Student: What is the starting design, and how does it sit? It is a nanobody against a DUF413 domain-containing protein from Aliivibrio.

Target sequence: MRRSVRFYDDNNFPNGFIYHGFSVEEAAILDNYGLTMKGLLDGSLIPESDEEKSFLVGVKNEDKSISLFVQCWLKYYDKL

Starting nanobody: QVQLQESGGGLVQAGGSLKLSCTASGLLSRINALGWFRQIARKKREFVASIIINNGKTNYLDSVKGRFIISRDDAKNTLYLQMNSLKPEDTAVYYCAAPLVVLDVGDAESYNYWGQGTQVTVSS

Tutor: Every structure and binding outcome here is a computer prediction, not a measurement. Numbering runs sequentially along each chain, without an antibody scheme.

In the nanobody's CDR3, L100 rests against the target's V59 and E62, and V101 against L41, L56, V59 and K60. V102 makes a backbone-to-backbone hydrogen bond with L41 and touches D42 and G43. E109, through its backbone, and N112 both hydrogen-bond to K60.

In CDR1, S29 meets the target's L80 and N32 meets D42. R30 lies against Y77, hydrogen-bonds to its backbone and forms a salt bridge with D78. These target residues are helical, except G43, E62 and L80, which sit in loops.

Student: How does R30E change affinity for the target?

Tutor: It probably lowers it, so the starting design remains the current lead. The mutant has no reliable pose to inspect, but glutamate would replace the salt bridge to the target's D78 with two negative charges that likely repel.

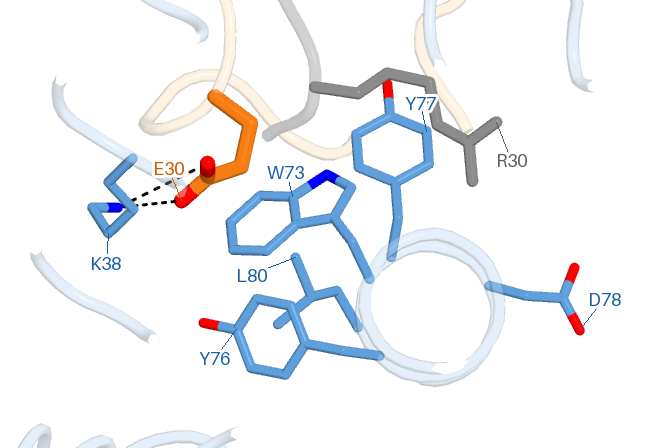
R30E near the target's Y77 and D78, with the old side chain gray, the new one orange and target residues blue. Throughout, dashed lines are the polar contacts of just the one model drawn; some don't hold up in repeat predictions, and the text doesn't count them.

Student: Does L100K strengthen binding?

Tutor: No, predicted binding gets much weaker, and no dependable pose emerges. Leucine covers the target's V59 and E62. Lysine might seem a partner for E62, but its charge may be poorly accommodated beside the nonpolar V59.

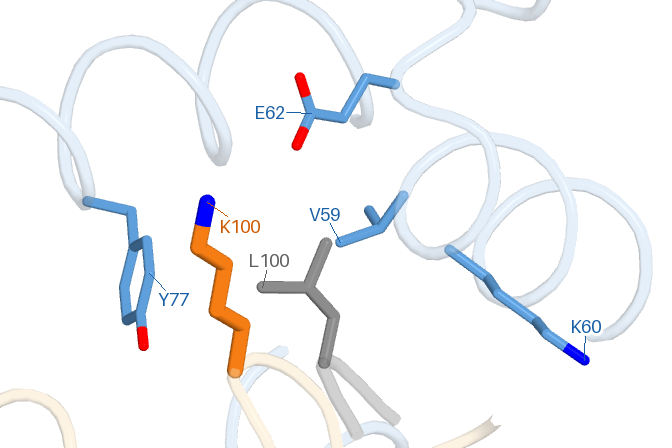
L100K with the target's V59, K60 and E62.

Student: Is V102Y/E109W better, worse or the same as the current lead?

Tutor: Far worse, by prediction, and its placement is uncertain. Both original residues hydrogen-bond through their backbones, to the target's L41 and K60 respectively. Large rings could crowd those close approaches, though either mutation might be responsible.

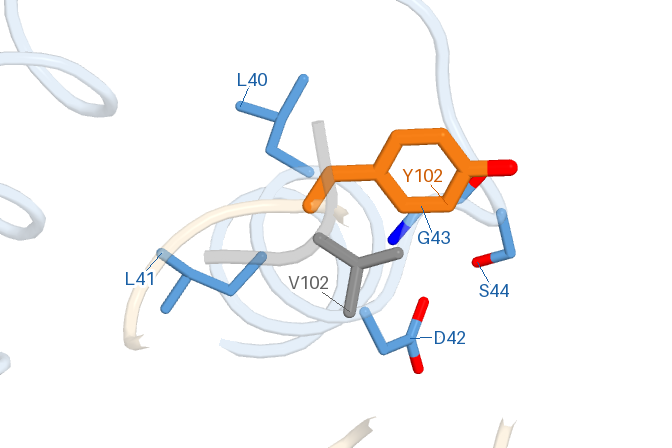
V102Y near the target's L41, D42 and G43, with the mutant laid onto the earlier design's pose.

Student: Is L100Y predicted to bind more strongly?

Tutor: No, it appears to bind much more weakly, again without a trustworthy pose. Together with the lysine result, this suggests that the spot beside the target's V59 and E62 suits a moderately sized aliphatic side chain better than a longer one with a polar tip.

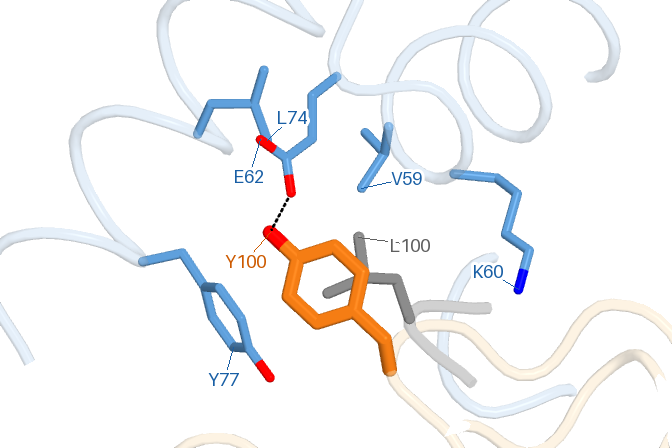
L100Y with the target's V59, E62 and Y77.

Student: What does Y113H do to affinity?

Tutor: It probably raises it, and this mutant becomes the current lead. In CDR3, tyrosine only grazes the target's E62, and histidine only grazes Y77, but the pose shifts. The nanobody's N54 gains a hydrogen bond to the D42 backbone, N112 gains one to E62, and L100 reaches Y77. Meanwhile R30 loses its Y77 packing and D78 salt bridge, and V102 leaves G43. The benefit may come from this overall reseating.

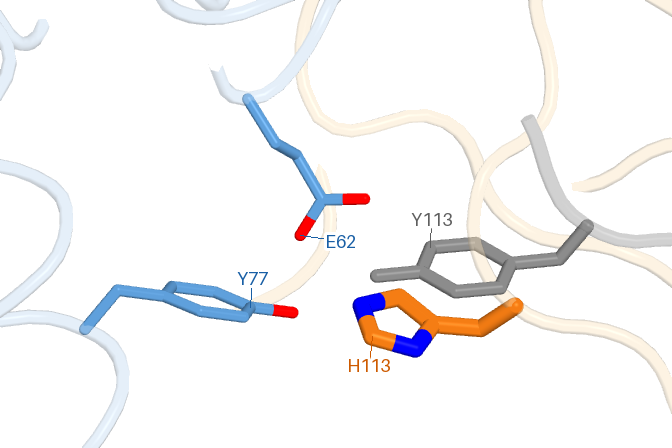
Y113H with the target's E62 and Y77.

Student: Does D104G/N112K tighten binding?

Tutor: No, binding is expected to be far weaker, and the pose is unresolved. In the current lead, D104 just brushes the target's K60, while N112 hydrogen-bonds to the K60 backbone and to E62. Lysine could disrupt those bonds and glycine could loosen CDR3, but their effects cannot be separated.

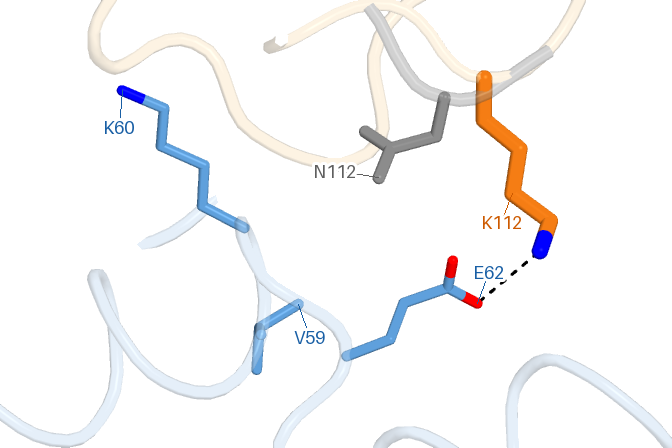
N112K with the target's V59, K60 and E62.

Student: How does N54V compare with the current lead?

Tutor: It is predicted to be better, and is carried forward. This CDR2 position trades a hydrogen bond to the backbone of the target's D42 for packing against the same residue. An exposed hydrogen bond competes with water, so a compact nonpolar contact may be worth more here.

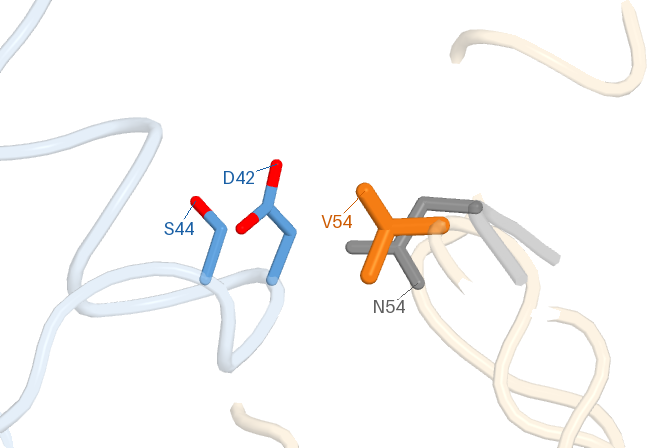
N54V with the target's D42 and S44.

Student: Is G56S/P99A predicted to bind more strongly?

Tutor: Yes, it appears to, and both mutations join the current lead. Neither position, in CDR2 and CDR3 respectively, steadily touches the target before or after. Yet R30 gives up a hydrogen bond to the target's N12 and recovers its Y77 backbone bond, Y77 packing and D78 salt bridge, while L100 loses V59 and Y77. Altered loop shape is a plausible cause, though neither mutation can take the credit alone.

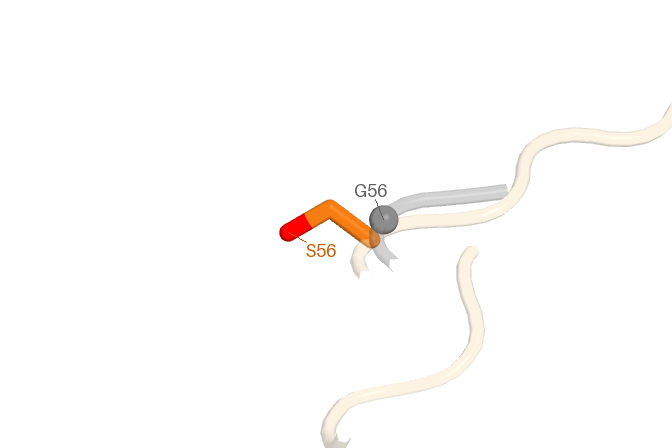
G56S, with no target residue close enough to be drawn.

Student: How does R30S/N112D change affinity?

Tutor: It probably lowers it sharply. S30 still touches the target's Y77 but lacks arginine's backbone bond and salt bridge. D112 swaps a hydrogen bond to the K60 backbone for a salt bridge with K60. The nanobody's L27 and V54 pick up Y77 and S44, but N32 loses L41, L100 loses E62 and V101 loses L56. The new charge pair apparently cannot offset the combined losses.

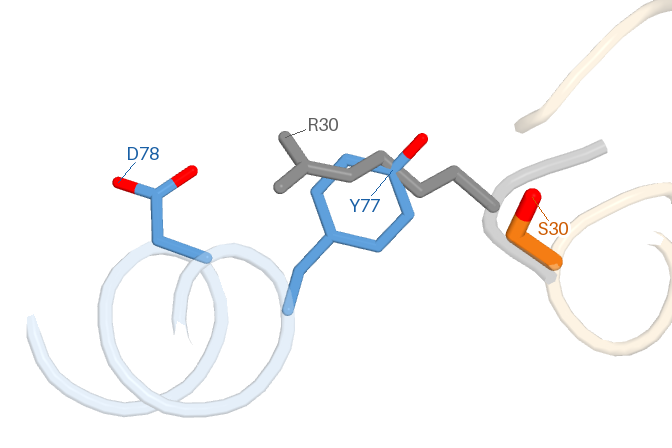
R30S with the target's Y77 and D78.

Student: Does A108P strengthen binding?

Tutor: No, predicted binding stays about the same, and the current lead keeps alanine. Neither residue makes a lasting target contact, and this part of CDR3 seems to tolerate proline's rigidity.

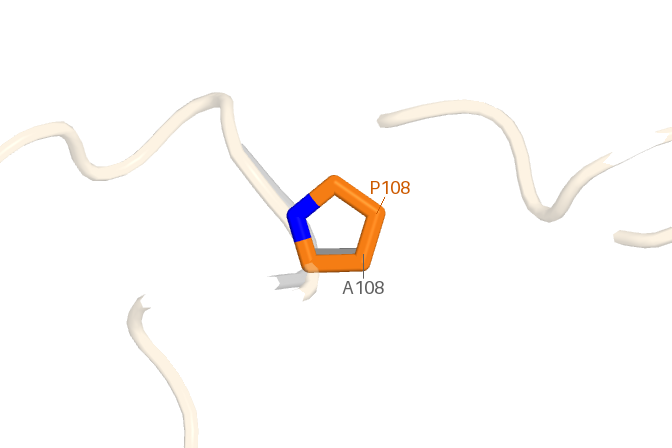
A108P, with no target residue near enough to show.

Student: Is L103P better, worse or the same?

Tutor: Worse, according to the prediction. Leucine in CDR3 lies against the target's L56 and K60, whereas proline holds no steady contact. The backbone bond from the nanobody's E109 to K60 also disappears. Proline probably removes useful nonpolar surface and may bend the loop too.

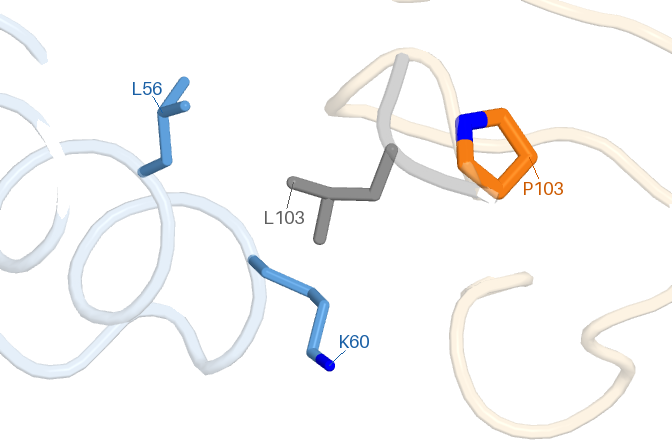
L103P with the target's L56 and K60.

Student: Is S29A/V102S predicted to bind more strongly?

Tutor: No, it appears to bind more weakly. Position 29 hardly reaches the target's L80 either way. S102 keeps the backbone bond to L41 and the D42 contact, and adds hydrogen bonds to the backbones of L41, D42 and G43. However, it stops packing against G43, and both L103 and E109 lose their hold on K60. Extra hydrogen bonds need not pay for lost packing, though S29A may contribute.

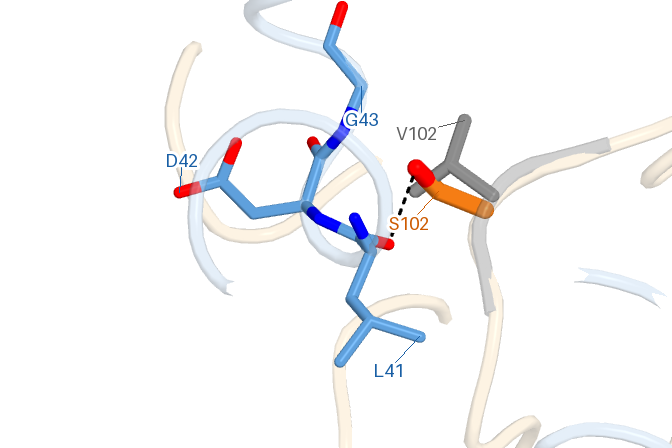
V102S with the target's L41, D42 and G43.

Student: What happens to affinity with L103N/S110G?

Tutor: It probably falls. Asparagine loses leucine's contacts with the target's L56 and K60, while CDR3 position 110 only skims K60 before and after. Glycine's effect is not isolated, but the result echoes L103P, suggesting that position 103 needs nonpolar reach.

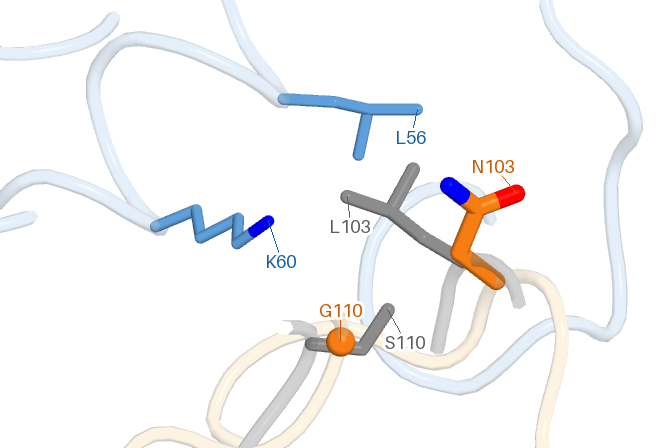
L103N/S110G with the target's L56 and K60.

Student: Does R30Y strengthen binding?

Tutor: No, computed binding gets much weaker. Tyrosine packs against the target's W73, Y76, Y77 and L80 and hydrogen-bonds to Y76, while the nanobody's L27 gains L80 and L100 gains Y77. But the D78 salt bridge and Y77 backbone bond are gone, as is E109's bond to K60. As with glutamate and serine, the likely lesson is that arginine's reach and positive charge are hard to replace.

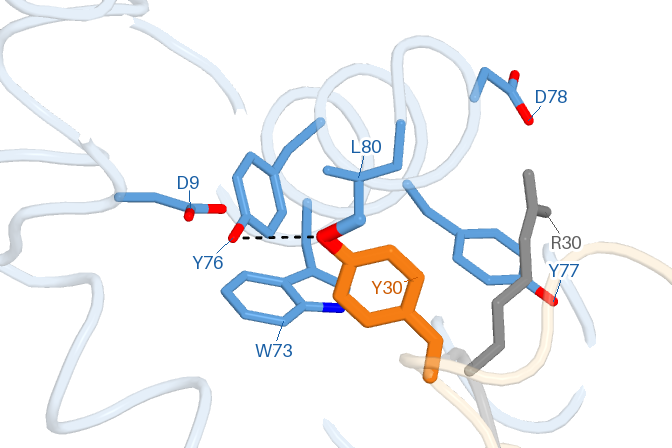
R30Y with the target's W73, Y76, Y77, D78 and L80.

Student: Is V101F better, worse or the same as the current lead?

Tutor: It is modelled as far worse. Valine nestles among the target's L41, L56, V59 and K60. Phenylalanine keeps L41 and V59 but trades the others for Y77. The nanobody's V54 gains S44, while R30 loses its salt bridge, N32 loses L41 and L100 loses E62. The ring seems too large for this site, disturbing contacts well beyond it.

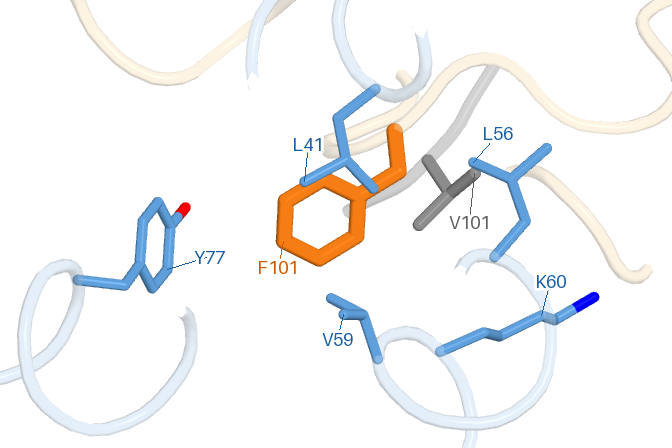
V101F with the target's L41, L56, V59, K60 and Y77.

Student: Is I52L predicted to bind more strongly?

Tutor: No, it appears comparable, so isoleucine stays. Both similarly sized side chains make only glancing contact from CDR2 with the target's D42, which may be why their branching matters little.

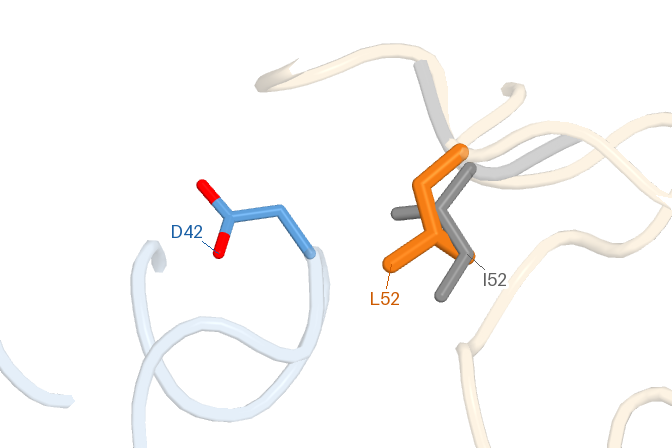
I52L with the target's D42.

Student: How does V102R/S110D change affinity?

Tutor: It probably lowers it greatly, and no convincing pose forms. V102 sits against the target's L41, D42 and G43, and S110 is at the fringe of K60. The new charges look complementary to D42 and K60, but arginine may be too bulky here, as tyrosine may be. The aspartate could also be responsible.

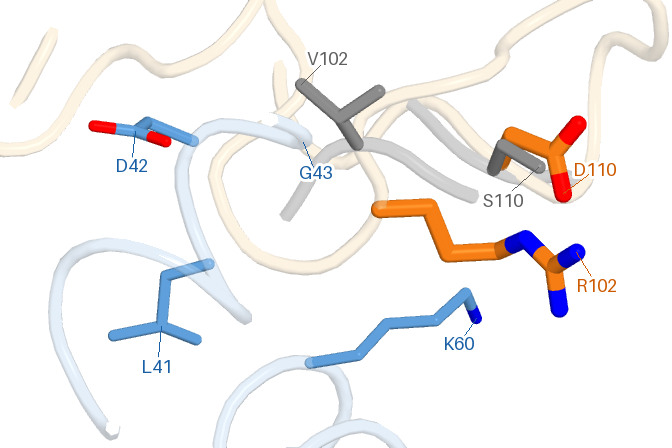
V102R/S110D near the target's L41, D42, G43 and K60, with the mutant laid onto the earlier design's pose.

Student: Which design comes out best overall?

Tutor: The one carrying N54V/G56S/P99A/Y113H. It is predicted to bind far better than the starting design, with a confidently modelled interface.

Final nanobody: QVQLQESGGGLVQAGGSLKLSCTASGLLSRINALGWFRQIARKKREFVASIIIVNSKTNYLDSVKGRFIISRDDAKNTLYLQMNSLKPEDTAVYYCAAALVVLDVGDAESYNHWGQGTQVTVSS

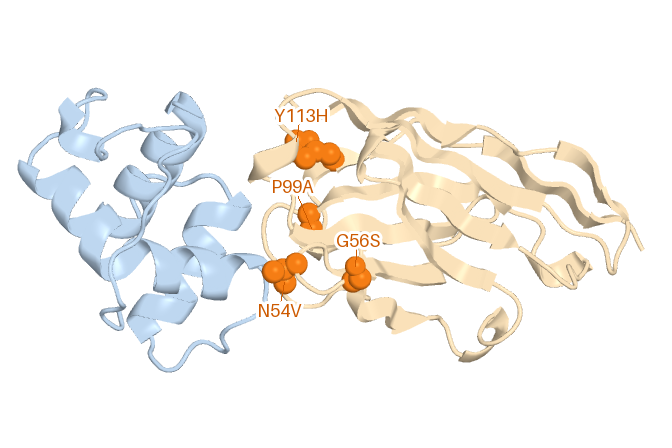
The whole final complex, with the target pale blue, the nanobody pale orange and side chains that differ from the start as orange spheres.

Student: So what does this target want from a binder?

Tutor: The predictions favor aliphatic side chains of the right size along CDR3: L100 beside the target's E62, V101 among L41, L56, V59 and K60, and L103 against L56 and K60. V102 supplies a backbone bond to L41, and E109 and N112 supply hydrogen bonds to K60, although mutations at those three positions come only in pairs.

Outside CDR3, they favor R30 reaching the target's Y77 and D78, with N32 against L41 and D42, and a compact V54 against D42. H113 and the S56/A99 pair seem to help indirectly, through how the nanobody sits.

They argue against aromatic rings at 100 and 101, lysine at 100, losing arginine at 30 or leucine at 103, and, less certainly, replacing valine at 102. Added hydrogen bonds, salt bridges or aromatic contacts are not predicted to pay when the existing fit is lost.